# Designing a minibinder against an abortive infection family protein

The target was an abortive infection family protein from Clostridium estertheticum.

Target sequence: MGQGYVTEEWNKSLLRRGTDPKGAIKMSRTLLETTCKYILDKLQVKYKDDEDLPALYNITSKQLNLSPSQEEIIKQILGGCFSIVQGIGSLRNRISDAHGQGIDKTNPYERHAMLTVNAAGTLATFLLQTFEESKI

Starting binder: SLSPANRAEFVAHLDTLIREAQVAYDDFRDQYESSSDKAERKALKRLRKSITDFRAASEKLKAQ

Predicted complex (target, then binder):
């Protein structure tokens, strides 16, 4: 796995958001999970095969050589990303229930997918770059 | 940790995420700000707070 693979999969997920936003979200989660598992496998750190994404990300980020102050700031950023993605998803669901499907704005699912894909791609890129720079 | 170049790239991606989140919030604000559903207004306030905290965390990273 290299930076090129992450960039390519990120772009594929982003392009897919228009026609299949739910599929794009799943693809981006898989990218981030695969990145975490690749790093942990290379570091010979154990994890449960069915570990959820927040736990995988937390385990992986702990293995990177970050200062304690940098780690706390990055954890705040991660928590912010997940809170924003969940908040947009919750509001999106309420709009879909309350207003029906006839609104001609950018589909709330497409907007949620775009943010989710970009957050996952950003985090996957960060983790892989940090891991590669910590080697040798 | 990260080289200066890779740190700058990460910060640039965070800035893009913040702008995207702000656009999404503004759209939802226009739809929910006057909603009669208290839970919808509260969810919108929580989202605004999350974006503000995310921005503050990103600025702390830049200052280091």

All structures and binding effects described here were computed, and only experiments could confirm them.

## The facing surfaces of the two binder helices

F10D+E20T+E40W+S50W made the modelled interaction weaker than in the starting binder, which remained the parent. In helix 1, F10 had rested against target T122 and F126, whereas D10 kept only F126, and T20 lost the hydrogen bond from E20 to target N118. In helix 2, W40 traded target R94 for L91, and W50 lay against target S83 and I84. A charge in a nonpolar site was a plausible cost, though no edit was tested alone.

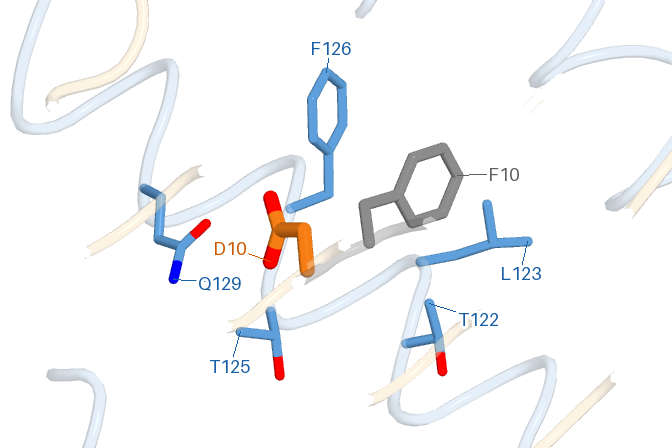
F10D beside target T122, F126 and Q129, with the old side chain gray, the new one orange and target residues blue. In every panel, a dashed line is a polar contact in that particular model; the text counts only contacts that most of the models share.

L17I+E20N+Y32D+S50V was expected to reduce affinity and was not kept. I17 added target L115, and V50 met target G80 and I84. However, N20 lost the hydrogen bond to target N118, while D32 gave up the tyrosine's packing against target L91 and I95 and its bond to the I95 backbone. These losses probably outweighed the gains.

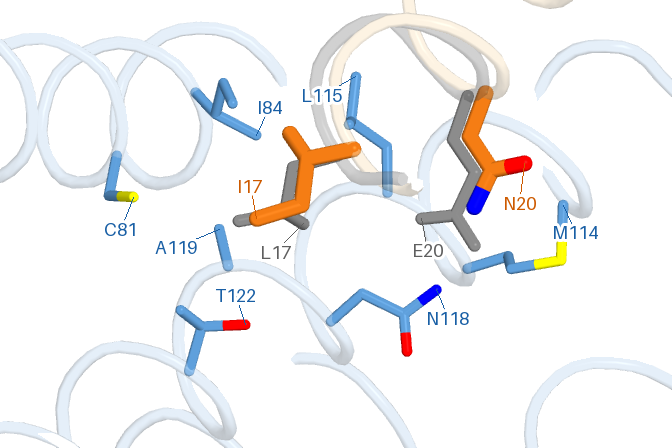
L17I+E20N near target M114, L115, N118, A119 and T122.

With F10L+S50I the modelled interface improved, and this design became the parent. L10 kept target F126 and exchanged T122 for I77. Where S50 had only grazed the target, I50 sat against its G80, S83 and I84. Branched hydrophobic side chains seemed to suit these largely nonpolar patches, although either edit could have supplied the gain.

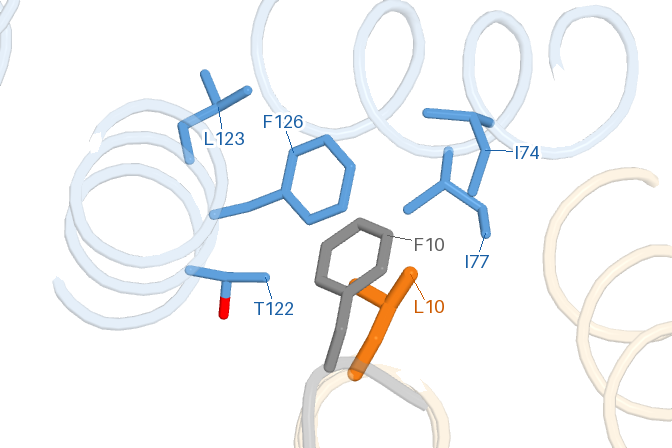
F10L among target I74, I77, T122 and F126.

## Polar contacts and neighbouring hydrophobic sites

The modelled interface deteriorated sharply with E20M+D27S+Y32D+R46S, so the parent stood. M20 still touched target M114 and L115 but no longer hydrogen-bonded to N118. The salt bridge from D27 to target R111 became a hydrogen bond from serine, and D32 lost all steady contact with target L91, R94 and I95. A new contact between S46 and target S83 apparently could not compensate.

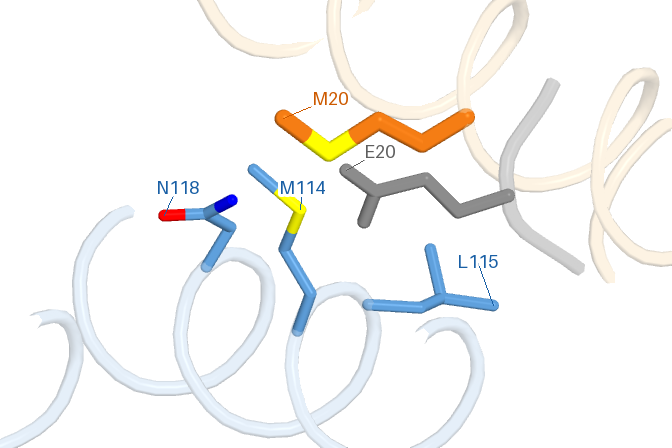
E20M beside target M114, L115 and N118.

H13L+L17F+E40W+K60W was predicted to bind much more weakly and was dropped. Both L13 and F17 lost target T122, with the leucine reaching target T125 and the phenylalanine target I84 and L115. W40 forfeited the salt bridge to target R94, while W60 added target S69 and Q70. The bulkier residues found new partners, but perhaps disturbed how the helices sat.

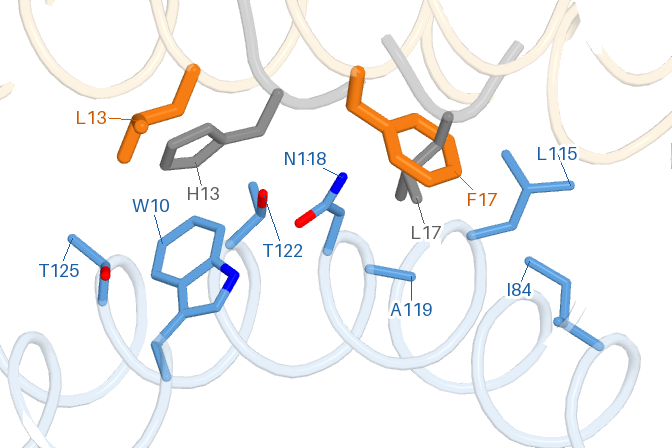
H13L+L17F near target W10, I84, L115, T122 and T125.

L14I+A21I+F28L+A57E was expected to hurt considerably and was also discarded. F28 had spanned target I88, L91, I95 and H112, but the smaller L28 reached only L91 and I95. I14 kept target I77, and I21 added target I84. E57 placed a charge against the target's hydrophobic I73 and I77, a possible further penalty.

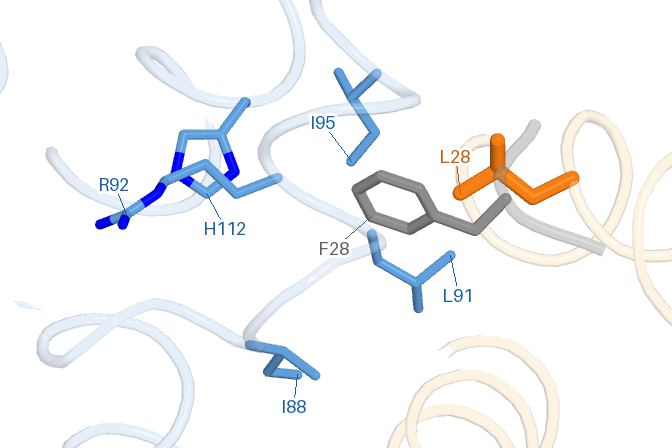
F28L among target I88, L91, I95 and H112.

E9K+H13Q left predicted binding about the same, and the parent was retained. K9 lost the hydrogen bond to target Q129. Q13 gave up target W10, kept T122 and formed a hydrogen bond to T125. Either the lost contacts mattered little or the changes offset each other.

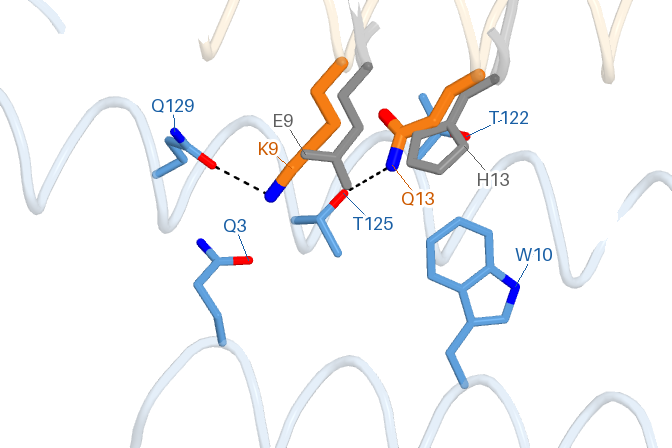
E9K+H13Q near target W10, T122, T125 and Q129.

## Around the binder's aromatic residues

The modelled interaction got weaker with A21I+F28L, which was not carried forward. Position 21 moved from target L115 to I84, and L28 touched only target R94 instead of the ring's broad patch. The drop was smaller than when L14I and A57E accompanied this pair, suggesting that at least one of those had done additional harm.

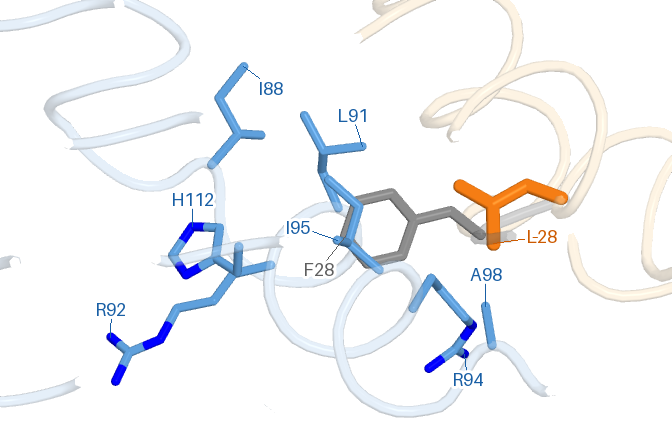
F28L with target I88, L91, R94, I95 and H112.

L14Q+L17G+I50L+F54M was expected to reduce affinity greatly and was rejected. The binder could not be placed reliably, so there were no new contacts to interpret. In the parent, L14, I50 and F54 together covered target I77, G80, C81, S83 and I84, while L17 met target N118, A119 and T122. Less hydrophobic bulk and a helix-destabilizing glycine were both plausible causes.

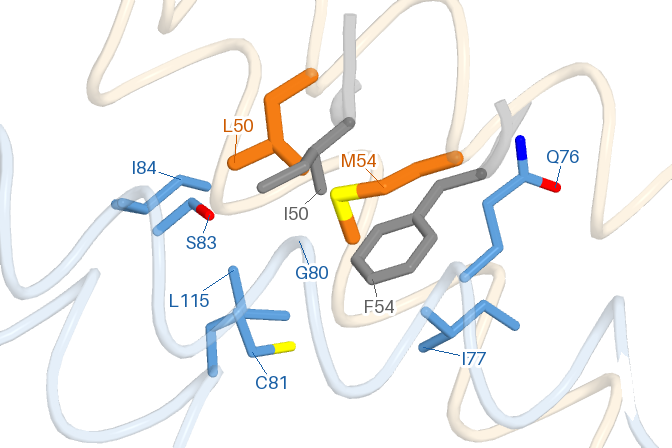
I50L+F54M with target I77, G80, C81, S83 and I84.

After L14Y+Y32F the modelled interface deteriorated, leaving the parent in place. Y14 touched target I77 as leucine had, but neighbouring binder residue L10 lost that contact. F32 still lay against target L91, R94 and I95, yet without a hydroxyl it lost the hydrogen bonds to the R94 and I95 backbone. Crowding at one site or the missing bonds at the other might have been responsible.

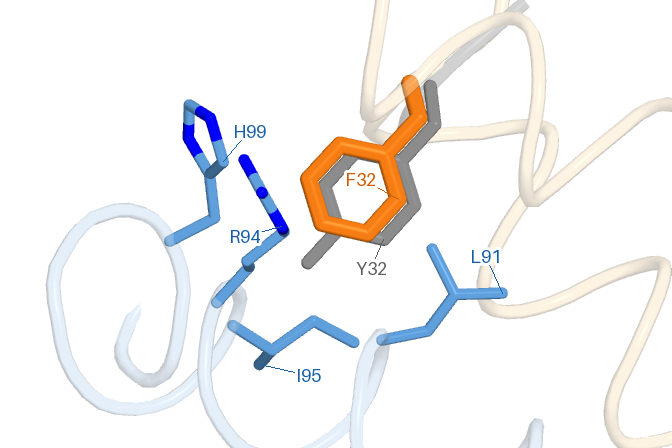
Y32F beside target L91, R94 and I95.

F28Y+A57S was expected neither to help nor to hurt, and was not adopted. Y28 kept target L91 and I95, lost I88, and hydrogen-bonded to H112. S57 touched target I77 just as alanine had. Preserving a ring at 28 and a small residue at 57 seemed sufficient.

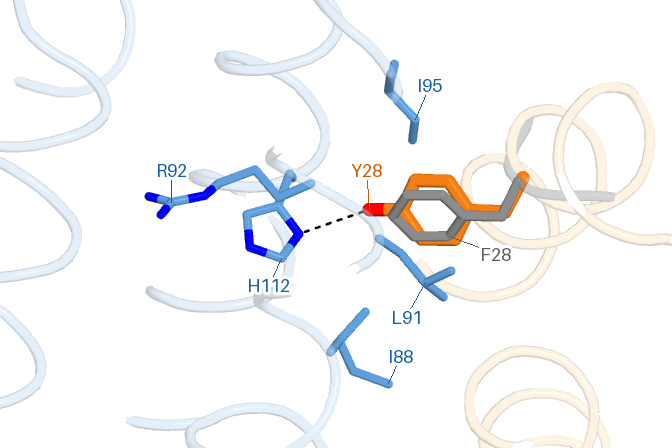
F28Y among target I88, L91, I95 and H112.

## The ends and middle of the interface

The modelled interaction became far weaker with L2A+D37L+R46Q+L61H, and the parent stayed. A2 still met target F126, though with a smaller side chain, and L37 could not preserve the salt bridge to target R94. Q46 remained marginal, while H61 kept target I73 and added Q70. Lost charge pairing and reduced hydrophobicity near the binder's ends may both have contributed.

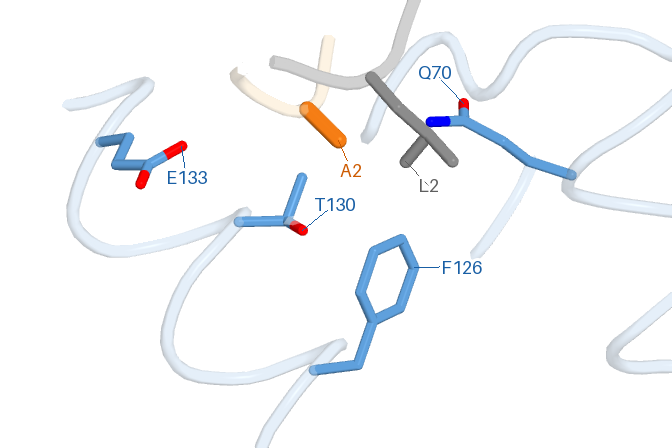
L2A near target F126, T130 and E133, with the old binder laid onto the new pose.

H13M+E20K+E40L+F54Y was predicted to bind far more weakly and was set aside. No dependable arrangement of the complex emerged, leaving only the parent's contacts as clues. The edits removed the glutamates that bonded to target N118 and R94, and added a hydroxyl to a ring that had nestled among target I77, G80, C81 and I84, where a polar group might be poorly accommodated.

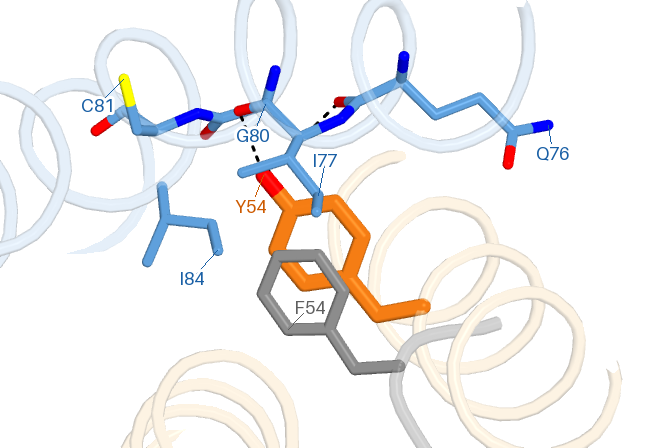
F54Y with target I77, G80, C81 and I84.

V23A+A24L+S34A+K60R was expected to enhance affinity, and all four edits passed into the new parent. L24 lay against target H112 as alanine had, while binder F28 lost that contact. A23 largely withdrew from target R111, position 34 still had no steady partner, and R60 retained target I73. The contacts did not clearly explain the gain, though leucine may have covered the histidine ring more fully.

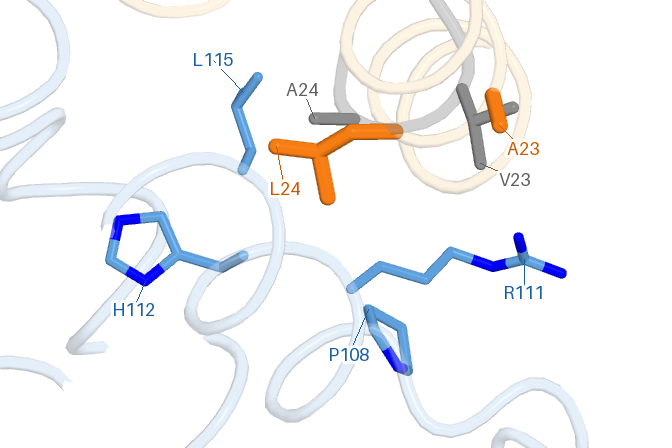
V23A+A24L near target P108, R111, H112 and L115.

Against this parent, L2M+E40V+A43L+L47F made the modelled interaction weaker and was not kept. M2 added target I74, L43 added target S90, and F47 added target L115. V40, however, lost the salt bridge to target R94, although binder D37 formed one. Binder Y32 also shifted from target L91 and R94 to I95, so the extra contacts may have come at the expense of the existing fit.

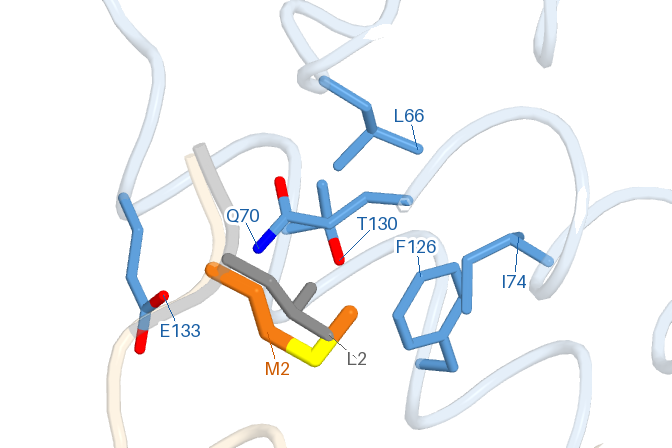
L2M among target I74, F126, T130 and E133.

With L24A+A39L the modelled interface deteriorated greatly, and the parent was retained. A24 touched target R111 instead of H112. A39 had only brushed target S90, and L39 had no steady contact. This pointed toward the importance of L24, although an indirect effect of A39L could not be excluded.

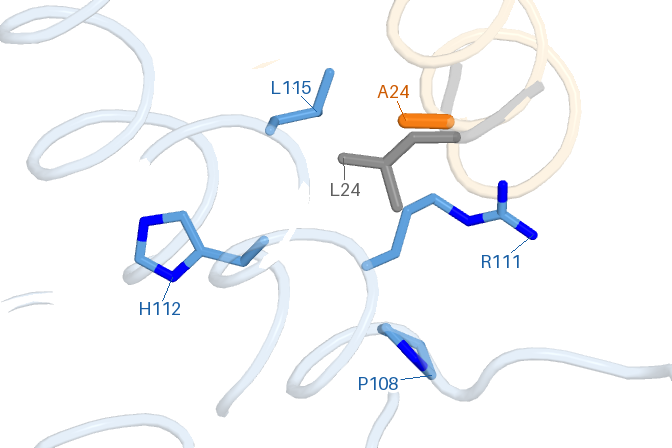
L24A near target P108, R111, H112 and L115.

## The interface as a whole

The best design carried F10L+V23A+A24L+S34A+S50I+K60R and was predicted to bind much more tightly than the starting binder, with a confidently modelled interface.

Final binder: SLSPANRAELVAHLDTLIREAQALYDDFRDQYEASSDKAERKALKRLRKIITDFRAASERLKAQ

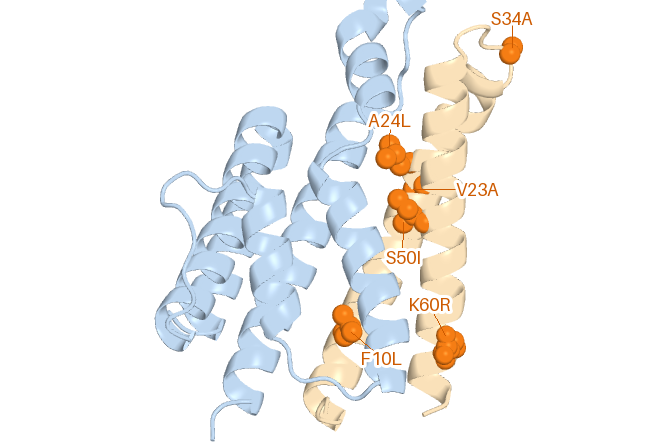
The final complex, with the target pale blue, the binder pale orange and side chains that differ from the start as orange spheres.

The predictions favored a hydrophobic face spread across both binder helices. L10, L14, I50 and F54 covered the target's I77 to I84 stretch and nearby F126, L17 lay against target A119 and T122, and L24 met target H112. Near target L91, they favored an aromatic ring at binder position 28 and tyrosine at 32. Acidic residues completed the interface, with E20 bonding to target N118, D27 to target R111 and E40 to target R94.

Because edits came in groups, these preferences remained inferences. The predictions favored avoiding charge at binder positions 10, 32 and 57, smaller side chains at 17, 24 and 28, and replacement of those acidic residues, even when bulkier hydrophobic groups offered additional contacts.